# Shaping a minibinder interface against a bacterial DUF4411 family protein

The target, a DUF4411 family protein: MKEEPIYVCDADALINLYQHFPNKFRALRDMVARNKVKIPEGVYRELRRKTDRLRRYVERWERDYQFVIRFKDRRLREELARIERKYGERIAVGKRAYNGFWSSRAGRRSADPQVVAVGKVRGGIVVSDDLAVRMVCMLEGVECIGWSEFARRIRLAEQLALFQNRKGG

The starting minibinder, 74 residues long: SKIEELKKEFDKLFDDNEGFSEKEVLAFYFIGLYIIEEKGLEVLTVAEKLKKVARKLKKDPEADILDEIRKIEQ

Co-folded model of the target and the binder:
Amino acid sequence: MKEEPIYVCDADALINLYQHFPNKFRALRDMVARNKVKIPEGVYRELRRKTDRLRRYVERWERDYQFVIRFKDRRLREELARIERKYGERIAVGKRAYNGFWSSRAGRRSADPQVVAVGKVRGGIVVSDDLAVRMVCMLEGVECIGWSEFARRIRLAEQLALFQNRKGG
Amino acid sequence: SKIEELKKEFDKLFDDNEGFSEKEVLAFYFIGLYIIEEKGLEVLTVAEKLKKVARKLKKDPEADILDEIRKIEQ
């Protein structure tokens, strides 16, 4: 009843949607307003690094809606830590050593584990084309789609809203 | 010991990693470990399945690594 799936986006998903379908951002905003699309706080920080129109959208959505998920909940924090550890710690594979997924660059914490953790704890659909996110979602039993499929779903939701609202519009 | 056996098979499989990115190698590692630990398949069986996927991906750059890895789970 109350467990409608949400979409949890990584940064590249929103960047690609903005670059390829900017005219769909009204429909996307409507989904955000209905609590259907969210981003973790790490993705929010990443999208704010560049001063552009996408940044203004996400800042507005953070202000006006429950768009950004912060890791205040104990269950979210525990799952984030577990996922970061399991897939992001240094390992030896073959003749080489790797820093694991997401943190191969100087040990900086990637926001990608946050996307997976929210998807898992909230029963959400992760939107990402990143191999590491897709793989970890698969191993963790989290549904994961690409940004192109997400764009299709936004278009479908827009069409359904127009059908339902043509009497009002 | 099973983990060490898998790593030895990975030495054979990825001795030259010029054909795979870092993320692809890690993907093979995590799926191999998952199958051994959660599904109970033998290390050599998993290694042979991973070698098959690796060869297919080298021959067909259009093949999706996650689709091929998912078949190993079956």

The site on the target combines a helix bearing L131, M135, M138 and L139 with a stretch from Y87 to F101 that is mostly strands and loops. The binder lays helix 2 across it, flanked by helices 1 and 4. Every verdict on binding here comes from a prediction, and the structures too are computed rather than measured.

Each step alters the parent, meaning the best design so far, and a change is carried forward only if its variant improves on that parent.

## Helix 2 and the adjoining helix 4

Binder K23 forms a salt bridge with target D130 and rests against F101 and A132. Is K23F favourable or unfavourable for binding?

Neither; it looks neutral in the prediction, and K23 stays. The new ring meets target F101, L131 and M135, but the bridge to D130 is gone, as is one between binder D64 and target R134. Nonpolar contact may roughly repay the lost charge pairing.

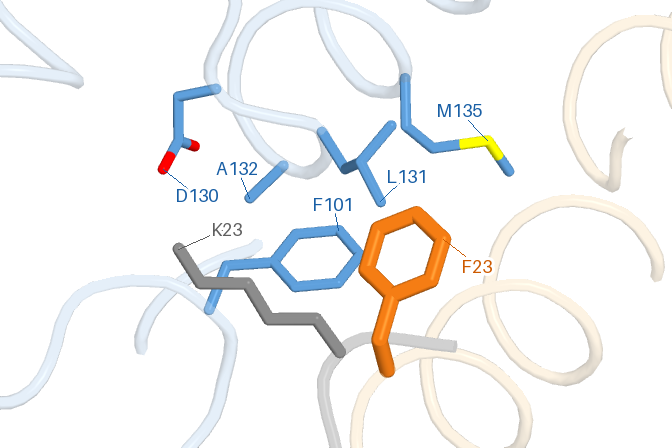
K23F near target F101, D130, L131, A132 and M135, with the old side chain gray, the new one orange and target residues blue. Here and below, any dashes link polar atoms that lie close in one sampled model; a bond that most other predictions lack is treated as absent in the text.

Binder V25 and L26 both lie against target Y98, and L26 also reaches G100 and F101. Is a variant with V25W and L26S a stronger binder than the parent?

No, it is predicted to be far weaker, and no reliable pose emerges. Serine may leave a hydrophobic gap, or tryptophan may crowd target Y98; the step cannot separate the two.

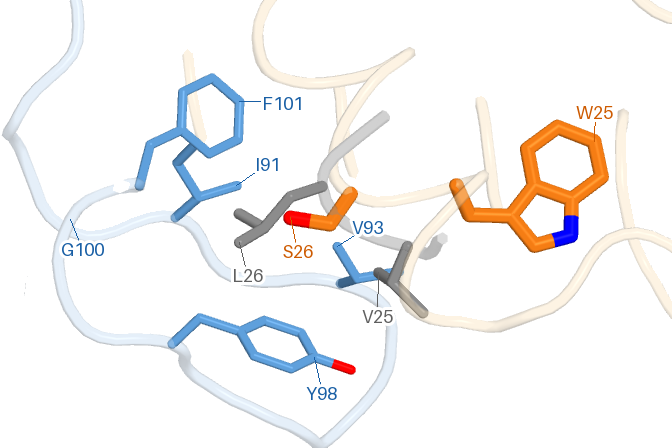
V25W and L26S beside target I91, V93, Y98, G100 and F101.

Binder E24 touches target L131, while binder D64, in a loop, pairs with target R134. What would you expect from E24H together with D64M?

Expect weaker binding, probably. The model cannot place this variant with confidence. Losing two negative charges may matter, but neither change can be blamed individually.

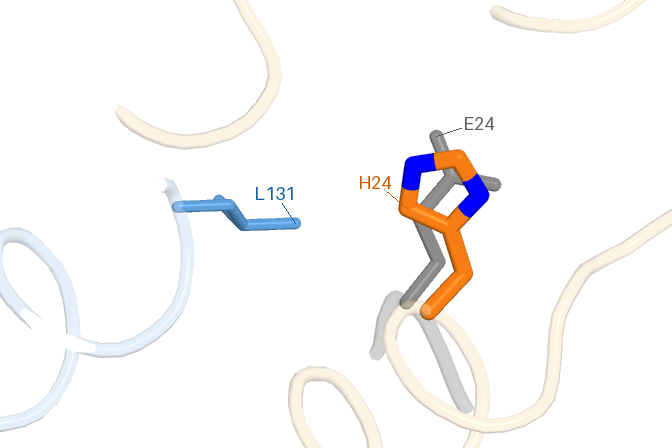
E24H beside target L131.

Binder I69, on helix 4, only grazes target M135 and M138. Is I69R favourable or unfavourable?

Strongly unfavourable, by prediction, with no dependable pose. A long, charged side chain probably fits poorly beside two methionines, and it could also disturb the binder's own packing.

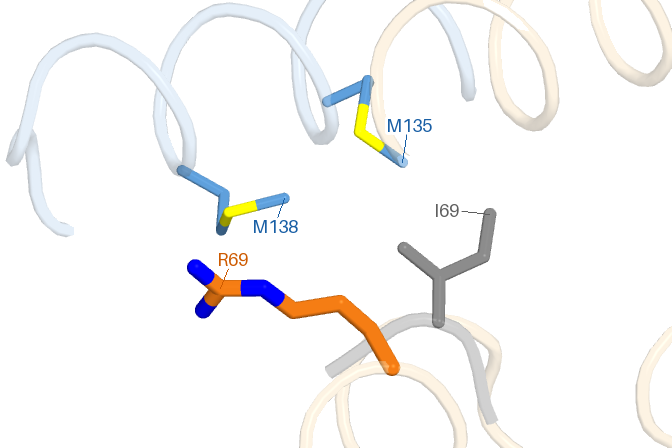
I69R beside target M135 and M138.

## The aromatic middle of helix 2 and the flanking helices

Binder F30 nestles among target Y87, I91 and F101. Does F30L make a stronger binder than the parent?

No, the computed binding is far weaker and the pose uncertain. Leucine is still hydrophobic, which suggests that the size and flat shape of the ring matter here.

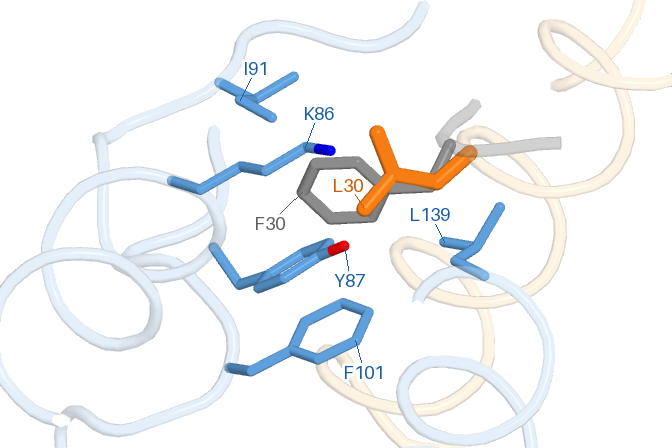
F30L among target Y87, I91, F101 and L139.

Binder E9, on helix 1, makes no lasting contact with the target. What would you expect if E9K were applied?

Weaker binding is the prediction, without a trustworthy pose. The contacts do not explain this result, though reversing a charge might affect the binder's own stability.

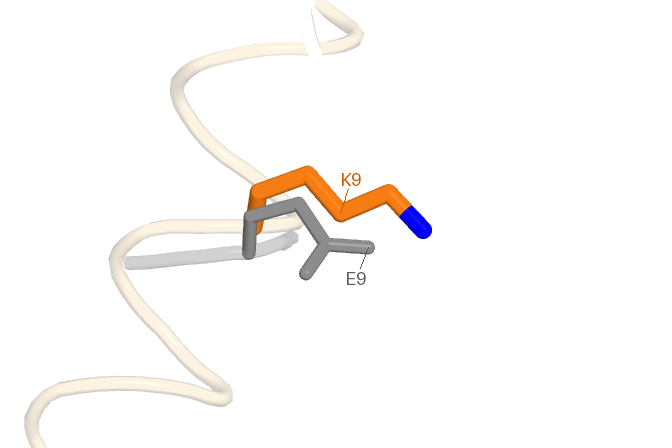
E9K, with no target residue close enough to be drawn.

The parent still holds F30 against target Y87, I91 and F101. Is F30K favourable or unfavourable?

Very unfavourable in the model, which finds no convincing placement. Lysine gives up the ring and would probably bury a charge among nonpolar side chains, at the cost of stripping away its water.

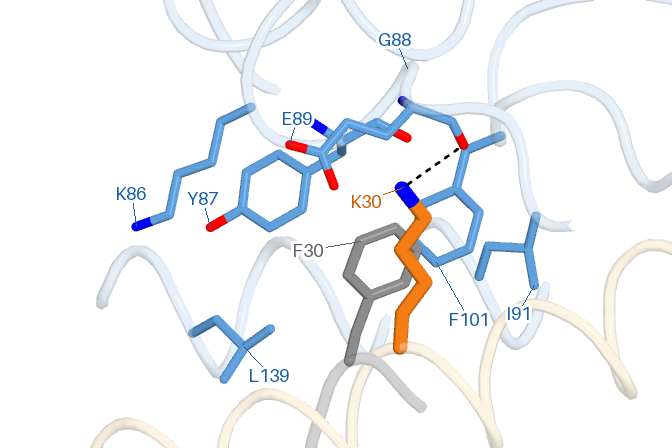
F30K near target Y87, E89, I91 and F101.

Binder R70, on helix 4, leans on target M138. Is the R70E variant a stronger binder than the parent?

No, it is modelled as weaker, and its position is unresolved. Arginine's long chain can lie along a methionine, a contact that the shorter, oppositely charged glutamate may fail to keep.

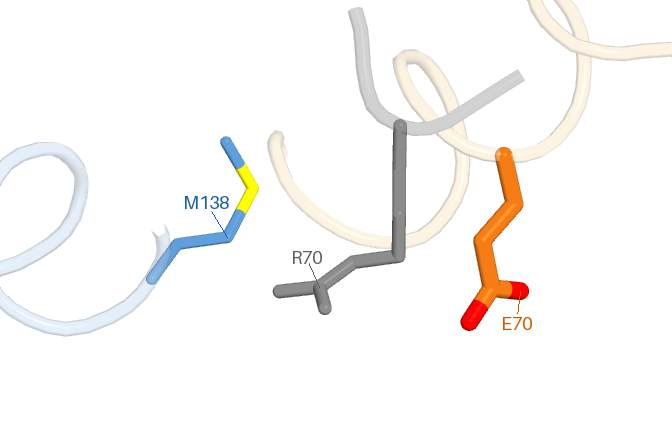
R70E beside target M138.

F30Y adds a hydroxyl to the binder ring that meets target Y87, I91 and F101. What would you expect?

Expect weaker binding, although the predicted loss is smaller than with leucine or lysine. The pose is again unreliable. Keeping the ring seems to soften the damage, while the hydroxyl may lack room or a hydrogen-bond partner.

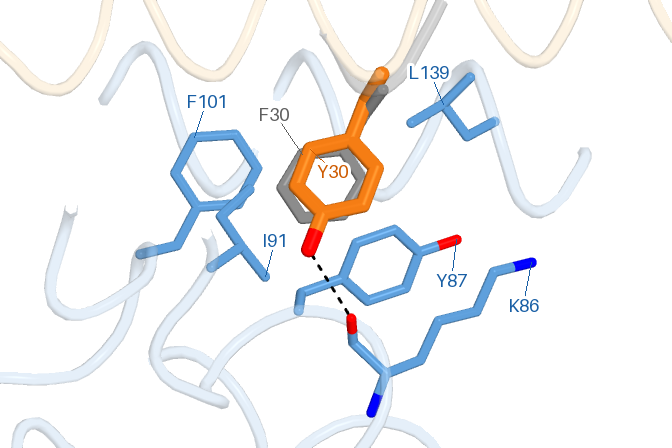
F30Y among target K86, Y87, I91 and F101.

Next door, binder Y29 covers target I91 and V93. Is Y29E favourable or unfavourable?

The prediction is sharply unfavourable and offers no secure pose. A carboxylate is probably a poor substitute for a broad ring over these two hydrophobic strand residues.

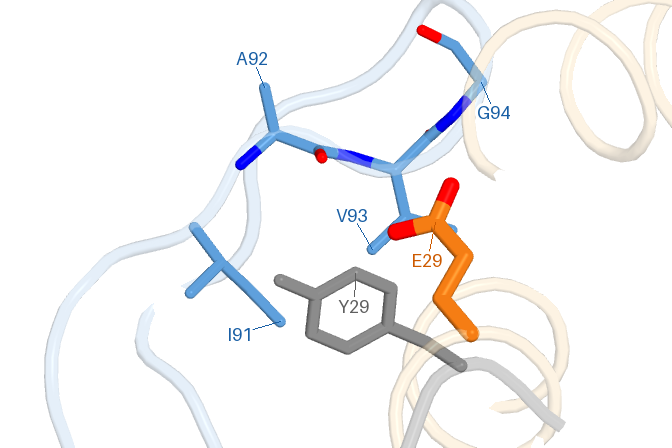
Y29E, laid onto the parent's pose, near target I91, A92, V93 and G94.

## The far end of helix 2

Binder I31 brushes target M138 and L139. Is the I31A variant a stronger binder than the parent?

Yes, it is predicted to be stronger, and it becomes the parent. A31 lightly touches target M135 and L139, and binder D64 loses its salt bridge to target R134. The contacts offer little explanation; perhaps a smaller side chain with a strong preference for helices lets helix 2 settle more comfortably.

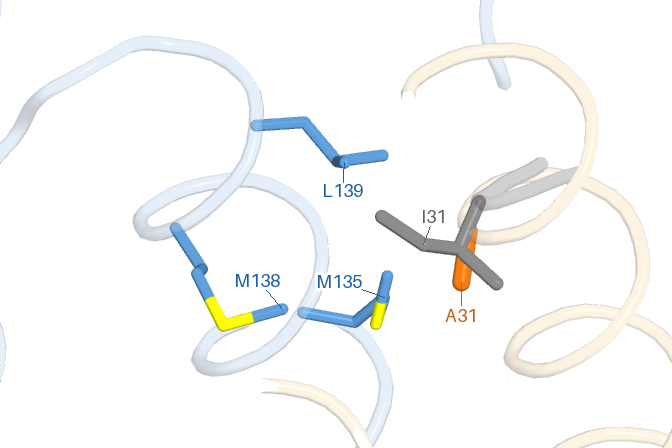
I31A beside target M135, M138 and L139.

Binder Y34 sits against target L139. What would you expect from Y34F?

Expect roughly unchanged binding, so Y34 stays. F34 keeps the contact with target L139, and binder V25 gains one with target V93. The ring appears to do the work, with little help from the hydroxyl.

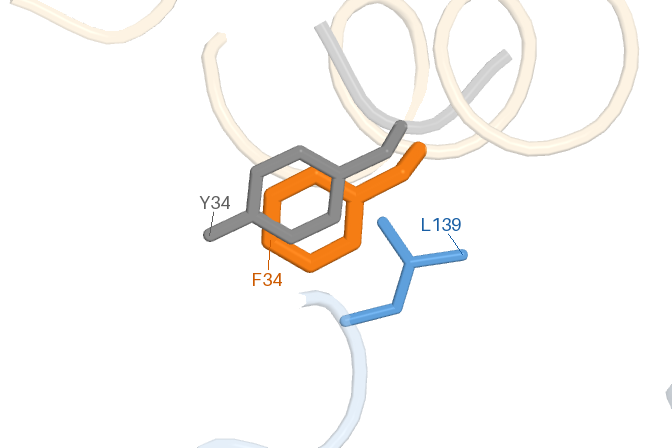
Y34F beside target L139.

Binder L33 has no consistent partner on the target. Is L33K favourable or unfavourable?

Favourable, as computed, and L33K joins I31A in the parent. K33 just reaches target E89, which also gains a hydrogen bond from binder Y29. A positive charge plausibly suits this acidic edge better than leucine does.

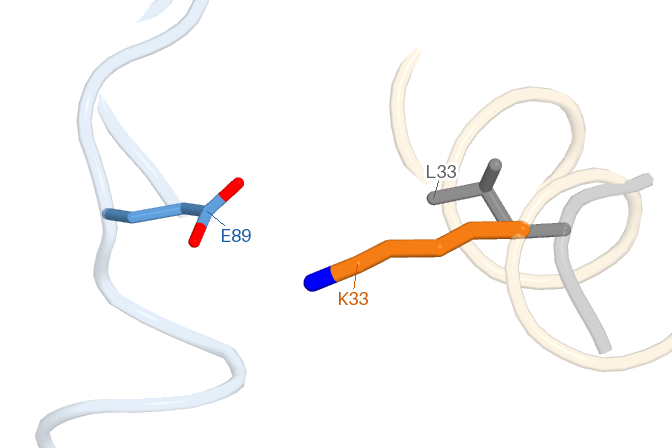
L33K near target E89.

With K33 now beside it, binder Y34 still contacts target L139. Does Y34F give a stronger binder than this parent?

No, predicted binding is about equivalent, and the change is left behind. F34 meets target L139 as before, while binder K23 slips away from target A132. The hydroxyl seems dispensable in both backgrounds.

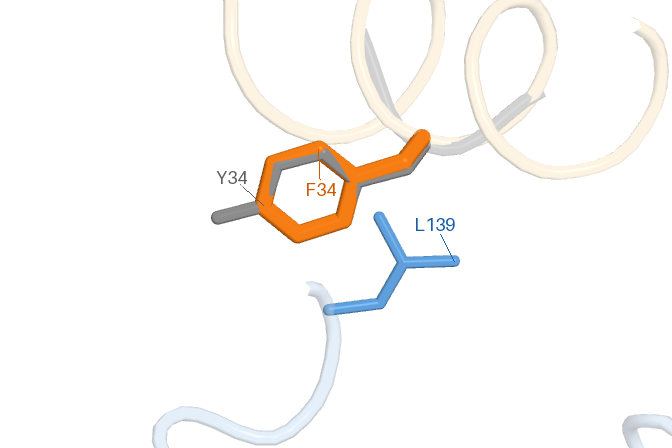
Y34F and the neighbouring target residue L139.

## Across the target's helix and strands

Binder A27 is tucked against target M135. What would you expect if A27M were applied?

Expect weaker binding, most likely. M27 reaches target F101 and L131 as well as M135, but binder K23 and I65 lose touch with target A132 and L131, respectively. Binder D11 also loses its hydrogen bond to the backbone of target G94. The added bulk may wedge the surfaces apart.

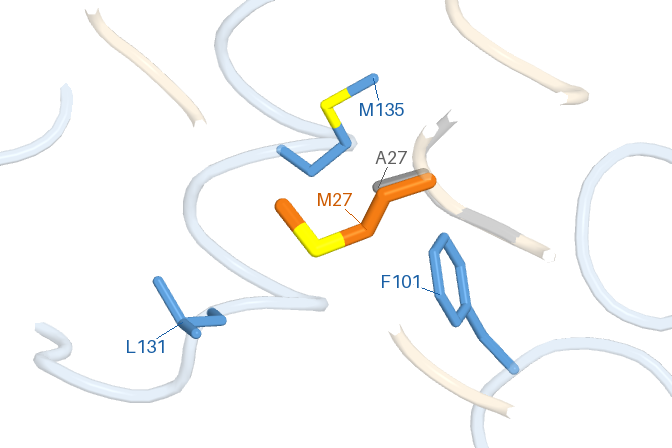
A27M among target F101, L131 and M135.

In the current parent, N17 has no stable target contact, and I69 presses on target M135 and M138. Is N17L combined with I69L favourable or unfavourable?

Favourable in the prediction, and both are carried forward. L17 meets target V93, while L69 keeps target M135. Binder K7 gains a salt bridge to target E89, binder Y29 settles against that same glutamate, and binder F10 reaches target I91, though binder D11 no longer rests on target G94. Better hydrophobic cover of the strand may help, but neither change can be credited alone.

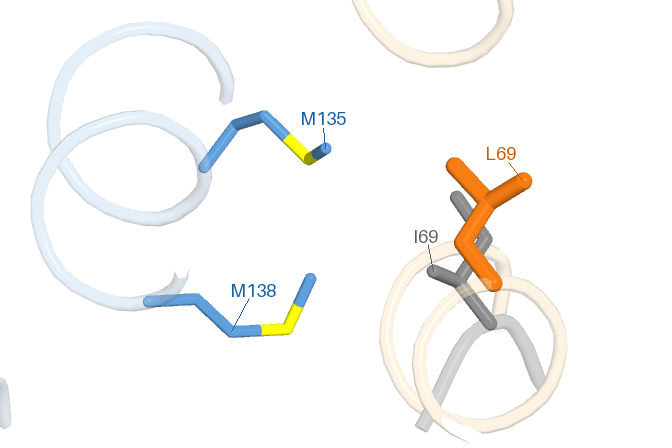
I69L beside target M135 and M138.

Binder L26 fits among target I91, Y98, G100 and F101. Is the L26F variant a stronger binder than the parent?

No, modelled binding is weaker, and L26 stays. F26 keeps those partners and adds target E89 and N99. Binder F14 reaches target R96 and binder E22 bonds to the backbone of target N99, but binder F30 loses contact with target E89. The larger ring may strain the fit despite touching more of the target.

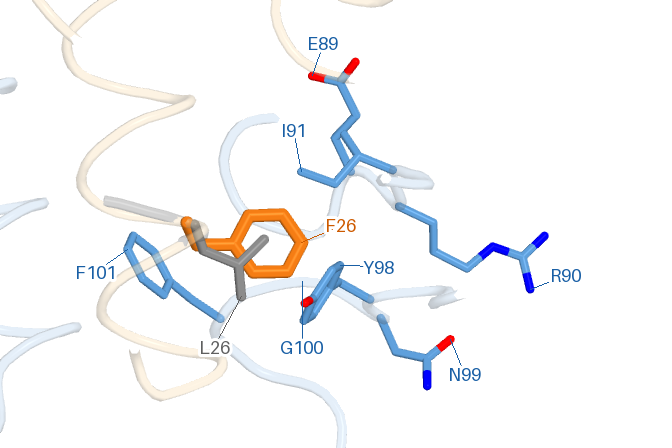
L26F among target E89, I91, Y98, N99, G100 and F101.

## The interface as a whole

The best design carries N17L, I31A, L33K and I69L: SKIEELKKEFDKLFDDLEGFSEKEVLAFYFAGKYIIEEKGLEVLTVAEKLKKVARKLKKDPEADILDELRKIEQ

It is predicted to bind far better than the starting design, and its interface is modelled with confidence.

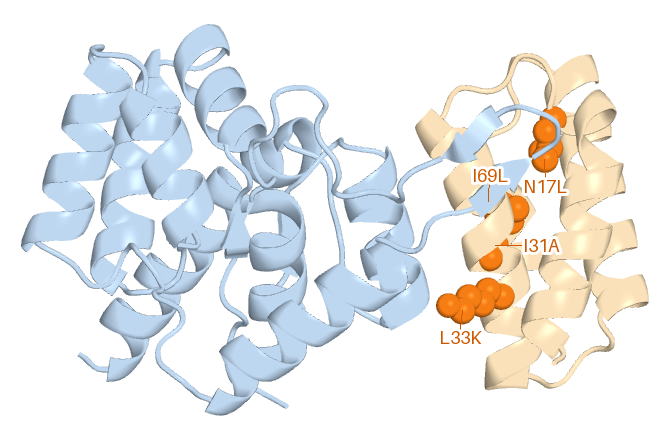
The final complex, with the target pale blue, the binder pale orange and side chains that differ from the start shown as orange spheres.

The predictions favour a closely fitted hydrophobic face on binder helix 2: leucine at 26 against target Y98 and F101, tyrosine at 29 over target I91, and phenylalanine at 30 against target Y87 and F101. Alanine is preferred at binder positions 27 and 31, and either tyrosine or phenylalanine serves at 34.

On the flanks of the best model, binder F10, F14 and L17 cover target V93, while binder I65, L66, L69 and R70 line the target helix from L131 to M138. Complementary charges mark the rim, where binder K7 and K33 pair with target E89, binder K23 with target D130, and binder E18 with target R96.

The predictions argue against putting charge in place of binder Y29, F30 or I69, reversing the charge of E9 or R70, and adding bulk at 26 or 27, even when that bulk brings extra contacts.